Interviewer: The target is a DUF1905 domain-containing protein from Sulfolobales, possibly just one domain of it, and the binder is a nanobody.

Target sequence: MMELQQVVIPKITVSKMRKKSGELYYTYLPQSFTAYLEGKKWNVIATVNDKEVPLGPRSPFRHGRNLIITLPLAYKDLWESLLGKEIDLIFLKI

Starting nanobody: EVQLVESGGGLVQPGGSLRLSCAASGFTIDDGVMGWFRQAPGQEREFVAAIFTDEGVADYSDSAEGRFTISRDNAKNTVYLQMNSLKPEDTGVYFCARVKNYGNYYDADVWGQGTQVTVSS

Computed backbone of the complex, before any changes:
């Protein structure tokens, strides 16, 4: 289970949640990947229109029954432009 | 071992301010959700504030919004709660927690022992 070097998740939707201090961008991760991803930190890369966007190290986190990954606010304008649209994520074993 | 230690509580007059600290050990806070909760005598523990520590985005209870600010210093592995314009109804024991599920802030697996805040003339 923990032996995967790389997990590629295609076609996941960029979402936003509003909190009282600001906005957080994220994607829900498919439940079929939970066993591989949960409980550890990954180097994460988003692929947007065939361009790679490094997100840096981050850990999946529970939101209700789902696992999410946050998208860095350093690219806030990009995520805002992609709301409701699909990206690919690449999770690389640290 | 995983541990949270709160400090900074005390006695303060109405309208005053306090800054609480929560030092974490045994894990890093840098990409999770940390929260502050409080409990008055005879009451259930209630949510005050939470922070996504990676991006610094925070949420608040209605009673805390506008008066309290949660923040973190990932390099010091510490979460803070700045409490301004304190009222007697803010009196209680304040707990730091590691939240495990953002959909329910009360779903926490590590709690500190708490620090007493008393707002009284």
């Amino acid at each position: 289970m923990m032996e995967l070097q790389q997990v590629v998740i295609p076609k996941i939707t960029v979402s936003k949640m509003r909190k009282k201090s600001g906005e957080l961008y994220y994607t829900y991760l498919p439940q079929s990947f939970t066993a591989y991803l949960e409980g550890k930190k990954w180097n994460v890369i988003a692929t947007v229109n065939d361009k790679e966007v490094p997100l840096g190290p981050r850990s999946p986190f529970r939101h209700g029954r789902n696992l999410i990954i946050t998208l860095p606010l350093a690219y806030k304008d990009l995520w805002e432009s992609l709301l409701g649209k699909e990206i690919d994520l690449i999770f690389l074993k640290i | 071992e995983v541990q949270l230690v709160e400090s900074g509580g005390g006695l303060v007059q109405p309208g005053g301010s306090l800054r609480l600290s929560c030092a974490a050990s045994g894990f890093t806070i840098d990409d999770g959700v940390m929260g502050w909760f409080r409990q008055a005598p005879g009451q259930e523990r209630e949510f005050v504030a939470a922070i996504f520590t990676d991006e610094g985005v925070a949420d608040y209870s209605d009673s805390a919004e506008g008066r309290f600010t949660i923040s973190r210093d990932n390099a010091k592995n510490t979460v803070y709660l700045q409490m301004n314009s304190l009222k007697p109804e803010d009196t209680g024991v304040y707990f730091c927690a590691r939240v495990k599920n953002y959909g329910n802030y009360y779903d926490a697996d590590v709690w500190g022992q708490g620090t007493q805040v008393t707002v009284s003339s």

Where do they meet?

Designer: Every structure and binding outcome here is computed rather than measured. The site spans target strands and loops, mainly Met17 to Leu24, Lys41 and Pro57 to Leu73, and mixes positive charges with hydrophobic side chains. The nanobody meets it with its three binding loops, CDR1 to CDR3, and some framework. Numbering runs sequentially along each chain, not by an antibody scheme. Edits are always in the binder, and each mutant is compared with the reference, the best design so far.

Interviewer: Should Glu55Leu with Asp59Asn be avoided?

Designer: Yes, predicted binding drops sharply. In CDR2, Glu55 forms a salt bridge with target Arg58 and a hydrogen bond to the target's Leu73 backbone, while Asp59 pairs with target Lys19. Removing both negative charges may explain why the mutant has no reliable binding pose.

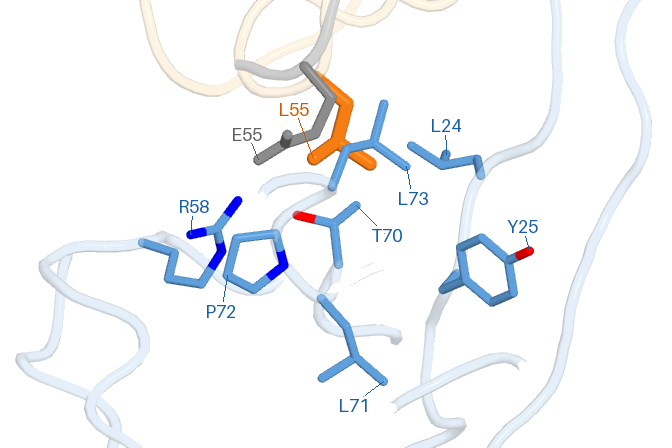
Glu55Leu laid onto the reference pose near target Arg58 and Leu73, with the old side chain gray, the new one orange and target residues blue. The close-ups each come from a single predicted structure, whose polar contacts are dashed; a bond that most other predictions lack is treated as absent in the text.

Interviewer: How do Gly56His and Tyr102Ser alter the interaction?

Designer: The modelled interaction is greatly diminished, with no dependable placement. Gly56 only grazes target Ser21, but Tyr102 in CDR3 lies against target Met17, Lys19, Phe61 and His63. Serine probably cannot fill the ring's space, though the histidine may also contribute.

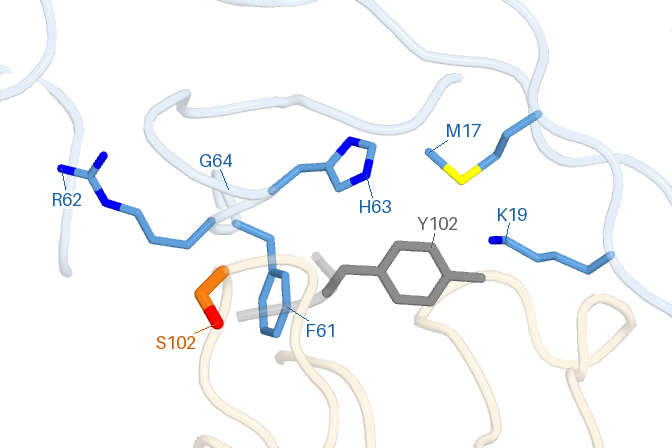
Tyr102Ser overlaid on the reference pose, among target Met17, Phe61 and His63.

Interviewer: Suppose Asp54Tyr, Glu55Ile and Val57Leu go in. What happens to binding?

Designer: It is predicted to decrease steeply. Asp54 and Glu55 both pair with target Arg58, and Val57 rests on target Lys19, Glu23 and Leu24. The new contacts are uncertain, but neither tyrosine nor isoleucine can offset the arginine's charge.

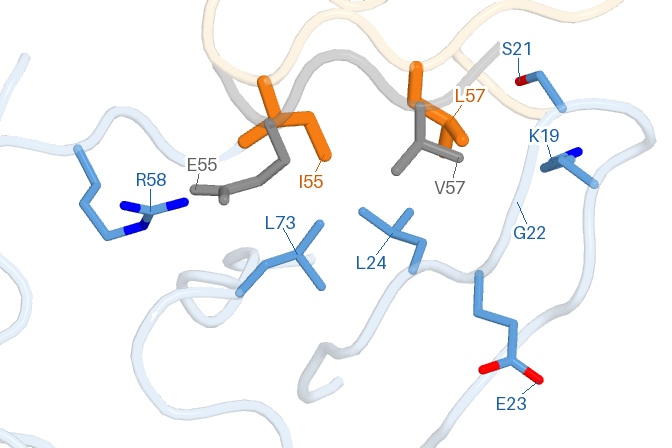
Val57Leu and Glu55Ile with target Lys19, Leu24, Arg58 and Leu73.

Interviewer: Can Asp30Trp, Val99Trp and Asn101Ser be regarded as beneficial?

Designer: No, they are predicted to be very detrimental, leaving the pose unresolved. Asp30 in CDR1 pairs with target Lys41, Val99 skims target Phe61, and Asn101 hydrogen-bonds to the target's Gly64 backbone. Losing a charge or crowding in two tryptophans could be responsible.

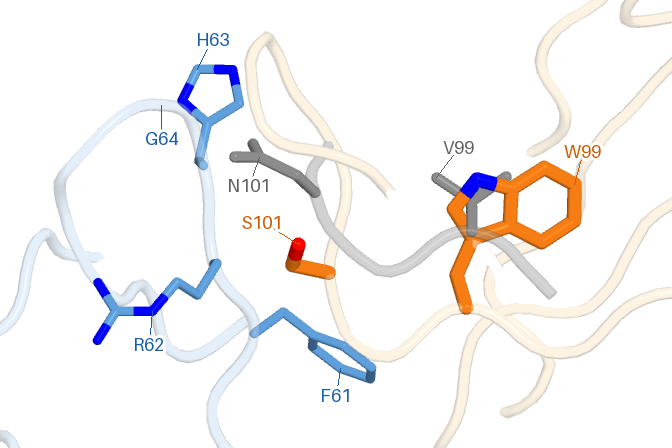
Asn101Ser and Val99Trp beside target Phe61 to Gly64.

Interviewer: Are Asp59Thr, Gly103Ala and Tyr105Phe best avoided?

Designer: As a set, yes: computed binding falls a long way, and no trustworthy pose emerges. Threonine cannot keep Asp59's salt bridge with target Lys19. Gly103 and Tyr105 hardly touch the target, though changing them might reshape CDR3.

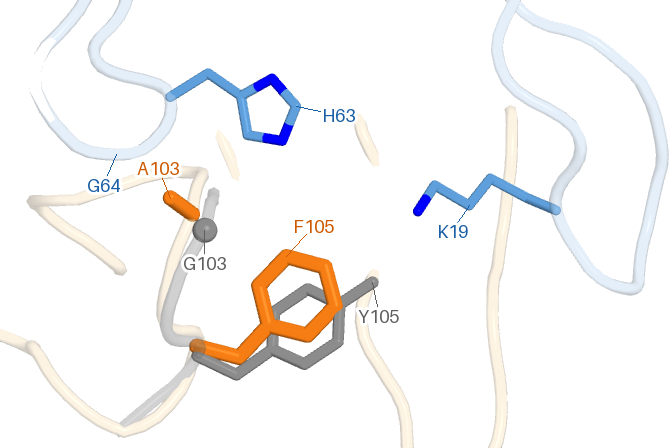
Gly103Ala and Tyr105Phe placed on the reference pose near target Lys19, His63 and Gly64.

Interviewer: What do Phe52Asn, Glu55Tyr and Asp59Gly do to the interaction?

Designer: They diminish it severely in the prediction. Phe52 sits against target Leu24, and the two acids pair with target Arg58 and Lys19. The mutant cannot be placed reliably, plausibly because CDR2 gives up hydrophobic packing and charge pairing at once.

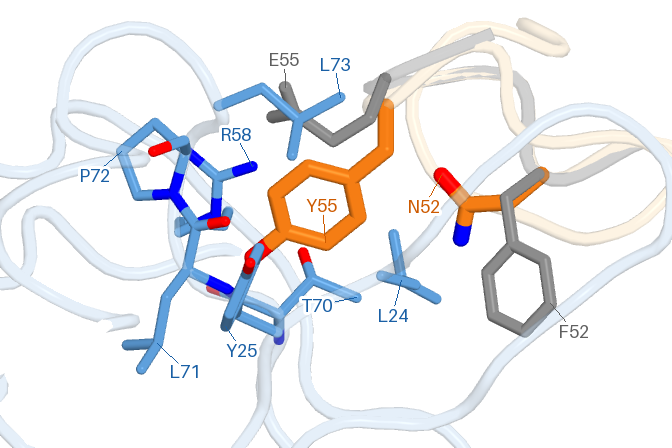
Glu55Tyr and Phe52Asn superimposed on the reference pose, with target Leu24, Arg58 and Leu73.

Interviewer: If Asp31Gln and Asn101Asp are introduced, what happens?

Designer: Predicted binding increases, and this mutant becomes the reference. Gln31 keeps a hydrogen bond to the target's Ser59 backbone but loses the salt bridge with target Lys41. Asp101 still touches target Arg62 and bonds to the Gly64 backbone. Elsewhere, binder Tyr102 gains target Leu24, and binder Asp59 loses its salt bridge. A negative charge near Arg62 may help, but neither edit is tested alone.

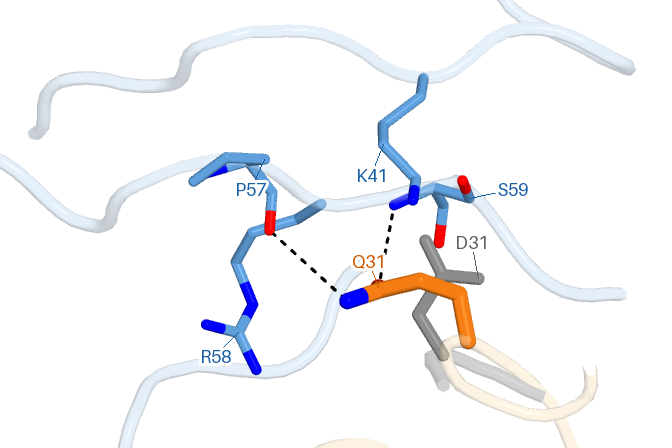
Asp31Gln beside target Lys41, Arg58 and Ser59.

Interviewer: Do Gln31Thr, Val33Ile and Tyr102Phe benefit engagement of the target?

Designer: No, together they are predicted to be about neutral, so the reference stays. Thr31 hydrogen-bonds to target Ser59 and leans on Lys41 and Arg58. Ile33 meets target Phe61 as valine does, and Phe102 keeps tyrosine's packing while adding target Lys19. Extra contacts need not mean a better design.

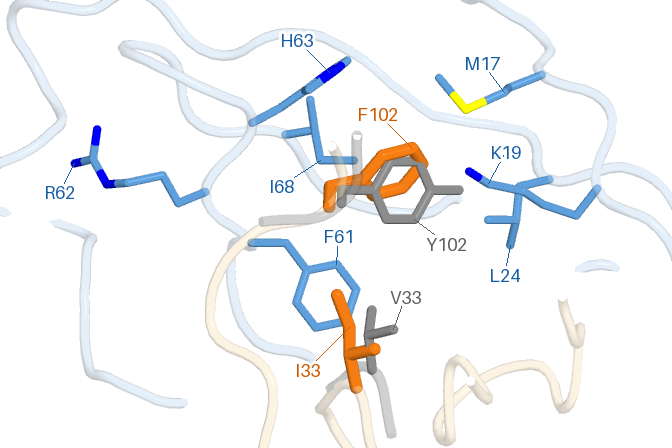
Tyr102Phe and Val33Ile with target Met17, Phe61, His63 and Ile68.

Interviewer: Should one avoid Gln31Ser, Lys100Leu and Asp101Asn?

Designer: Yes, binding is expected to drop. Ser31 loses the bond to target Ser59, and Leu100 stays as peripheral as lysine. Asn101 keeps the bond to target Gly64 but offers neighbouring Arg62 no charge. Either loss could matter, even though binder Asp59 regains its salt bridge.

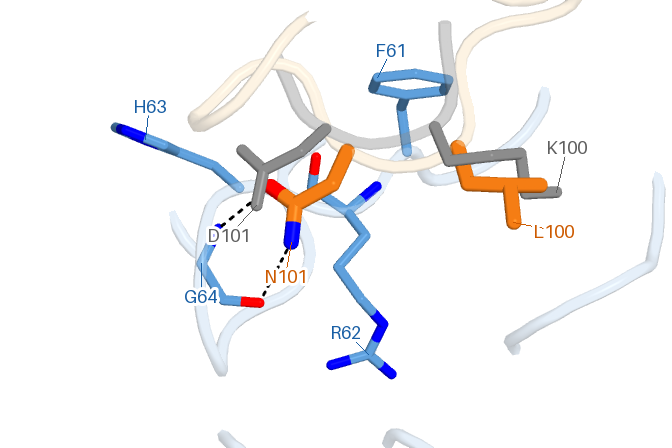
Asp101Asn and Lys100Leu next to target Phe61, Arg62 and Gly64.

Interviewer: How does the interaction respond to Gln31Arg and Asp101Lys?

Designer: It is computed to be much weaker, with no credible pose. Gln31 and Asp101 bond to the target backbone next to its Arg58 and Arg62, so positive replacements probably meet repulsion.

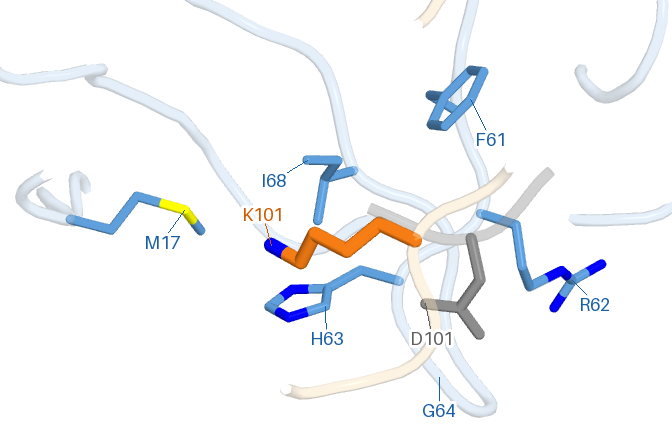
Asp101Lys laid onto the reference pose near target Arg62, His63 and Gly64.

Interviewer: What happens to binding with Asp59Trp, Val99Met and Lys100Tyr?

Designer: It decreases greatly in the model, and the arrangement becomes uncertain. Asp59 lies against target Lys19 and bonds to the Lys20 backbone, where tryptophan may not fit. Val99 and Lys100 scarcely reach the target, but their replacements could disturb CDR3.

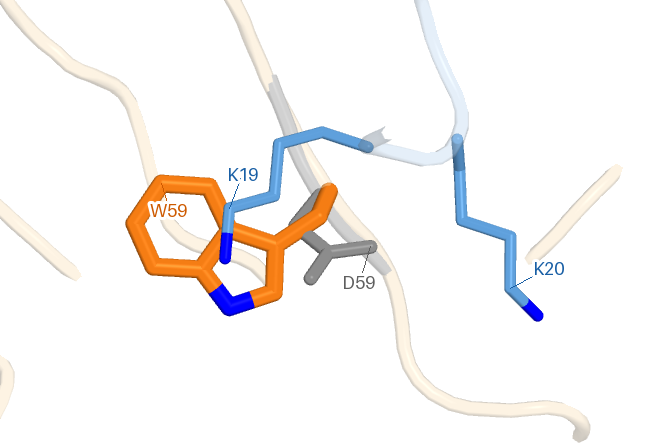
Asp59Trp overlaid on the reference pose beside target Lys19 and Lys20.

Interviewer: Can Val57Asn with Tyr102Trp be called beneficial?

Designer: No, the pair is predicted to be strongly detrimental. Asn57 trades packing against target Lys19 and Leu24 for a bond to the Glu23 backbone. Trp102 keeps the backbone bond with target Arg62 but loses Met17, Phe61 and Ile68, suggesting that the larger ring fits this hydrophobic patch poorly.

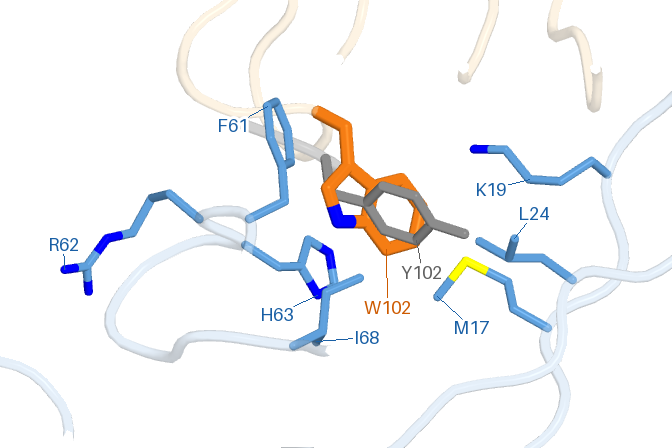
Tyr102Trp among target Met17, Leu24, Phe61 and Ile68.

Interviewer: Should Gln31Thr, Tyr102Phe and Gly103Ser be avoided?

Designer: No, they boost predicted binding, and all three carry into the new reference. Thr31 touches target Arg58 and hydrogen-bonds to Ser59. Phe102 nestles among target Met17, Phe61, Arg62, His63 and Ile68. Where glycine only brushes target His63, Ser103 packs against it and bonds to the target's Gly64 backbone. The earlier neutral mutant shares Thr31 and Phe102, which points to the serine, but it also carries Ile33, so the credit is uncertain.

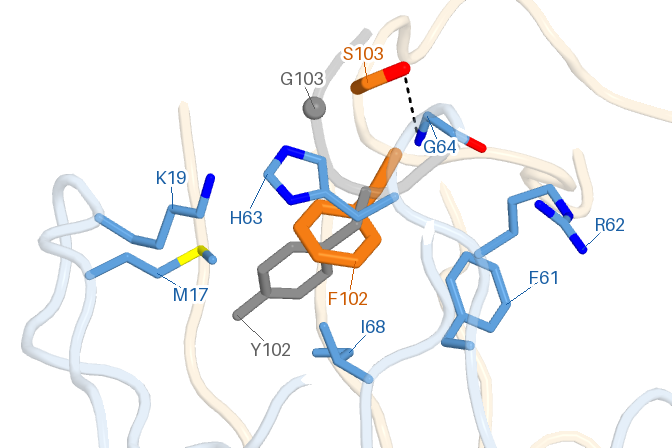
Tyr102Phe and Gly103Ser with target Phe61, His63, Gly64 and Ile68.

Interviewer: How do Gly56His and Ser103Leu change the interaction?

Designer: The predicted interaction is much diminished. His56, like glycine, hardly reaches target Ser21. Leu103 touches target His63 and Gly64 but has no hydroxyl for the hydrogen bond, and binder Thr31 loses target Arg58 and Ser59. The added packing apparently cannot compensate.

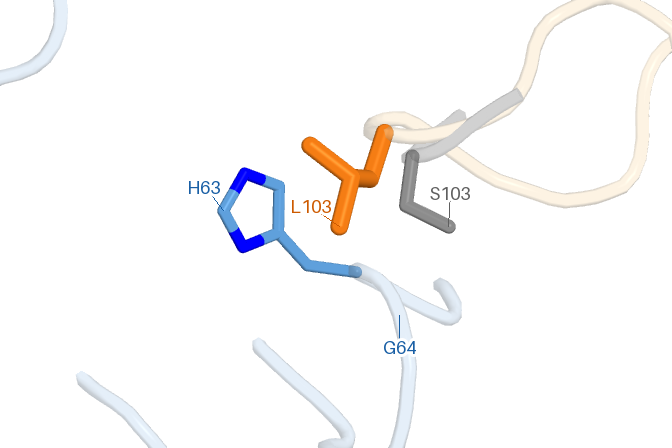
Ser103Leu beside target His63 and Gly64.

Interviewer: Say Val33Ile and Phe102Tyr are introduced. What happens?

Designer: Modelled binding decreases. Ile33 still meets target Phe61, while Tyr102 loses that contact and gains target Lys19. The two slightly larger side chains may compete around Phe61, though their effects cannot be separated.

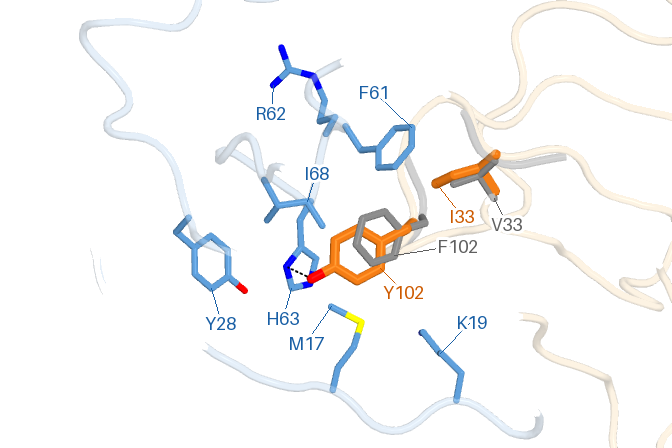
Phe102Tyr and Val33Ile near target Met17, Lys19 and Phe61.

Interviewer: Are Asp30Ile, Gly32Pro and Ser103Thr beneficial for engagement?

Designer: No, they are computed to be highly detrimental. Ile30 forfeits the salt bridge with target Lys41. Thr103 stays against target His63 but misses the Gly64 bond despite its hydroxyl. Pro32 makes little contact, yet might distort CDR1, since binder Thr31 loses its bond to target Ser59.

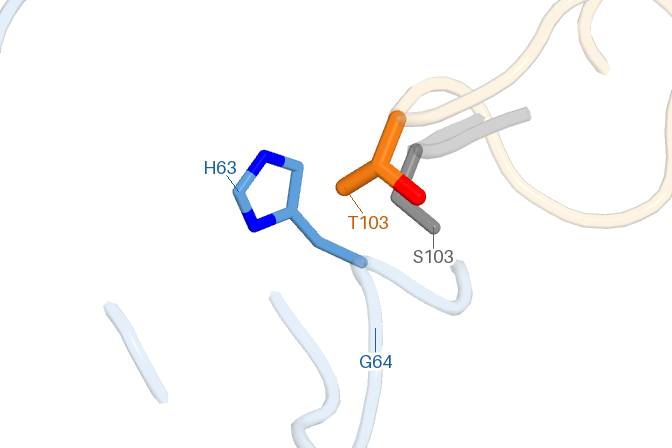
Ser103Thr next to target His63 and Gly64.

Interviewer: Is the combination of Thr31Asp, Asp101Trp and Ser103Gly one to avoid?

Designer: Yes, expected binding drops heavily. Asp31 still bonds to target Ser59, but both CDR3 bonds to target Gly64 disappear. Trp101 lies on target Met17, Lys19 and His63, perhaps displacing binder Phe102, which loses its packing against target Met17, Phe61 and Arg62.

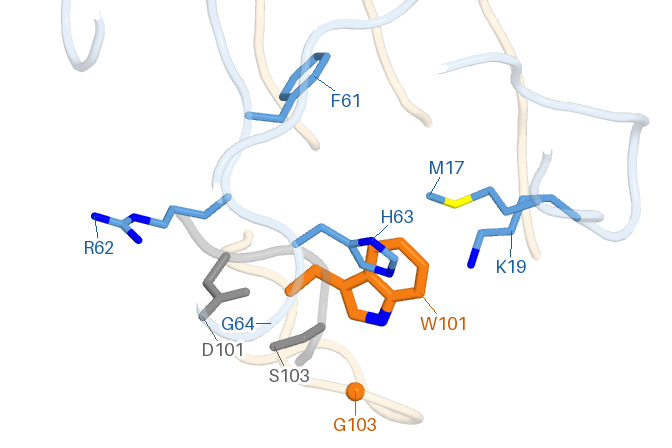
Asp101Trp and Ser103Gly with target Met17, Lys19, His63 and Gly64.

Interviewer: How do Thr31Asp and Asp101Ile affect the interaction?

Designer: It is predicted to weaken greatly. Asp31 keeps target Ser59 but no longer rests on Arg58. Ile101 shifts from target Arg62 to His63 and forms a backbone bond with Gly64. Binder Phe102 loses target Met17, Phe61 and its backbone bond with Arg62, so a hydrophobic neighbour may pull it out of place.

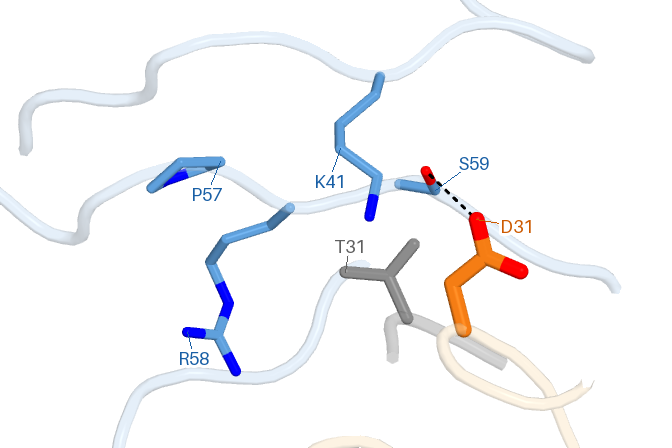
Thr31Asp near target Lys41, Arg58 and Ser59.

Interviewer: Which design comes out best overall?

Designer: The one that differs from the start by Asp31Thr, Asn101Asp, Tyr102Phe and Gly103Ser. It is predicted to bind far better than the starting nanobody, with a confidently modelled interface.

Final sequence: EVQLVESGGGLVQPGGSLRLSCAASGFTIDTGVMGWFRQAPGQEREFVAAIFTDEGVADYSDSAEGRFTISRDNAKNTVYLQMNSLKPEDTGVYFCARVKDFSNYYDADVWGQGTQVTVSS

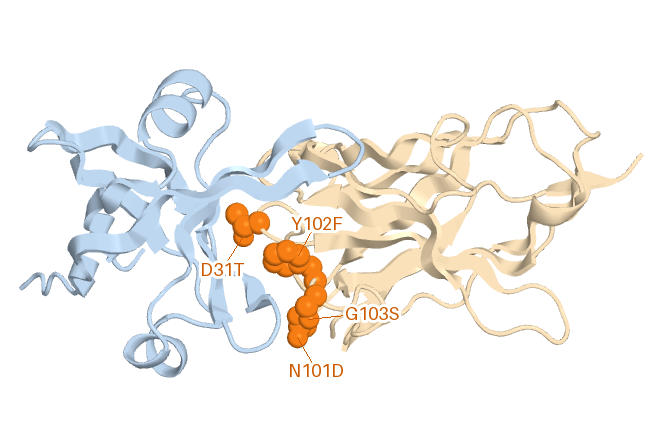
The whole final complex, with the target pale blue, the binder pale orange and the side chains that differ from the start as orange spheres.

Interviewer: What does this target want from a binder?

Designer: The predictions favor acids facing its positive residues: binder Asp30 at target Lys41, Asp54 and Glu55 at target Arg58, framework Asp62 and Glu65 at target Lys20, and Asp101 near target Arg62. In CDR2, Phe52 and Val57 cover target Lys19 and Leu24, while Ala58 and Asp59 bond to the nearby target backbone.

They also favor a phenylalanine-sized ring at binder position 102, against target Met17, Phe61, His63 and Ile68, with a compact Val33 sharing Phe61. Small hydroxyl side chains complete the binder's interface, Thr31 reaching target Ser59 and Ser103 reaching target Gly64.

They disfavor stripping acids from CDR2 or position 30, adding positive charges at 31 and 101, putting bulky hydrophobic residues at 101 or 103, and making 102 much smaller or larger. Because every mutant combines edits, these preferences for single positions remain inferences.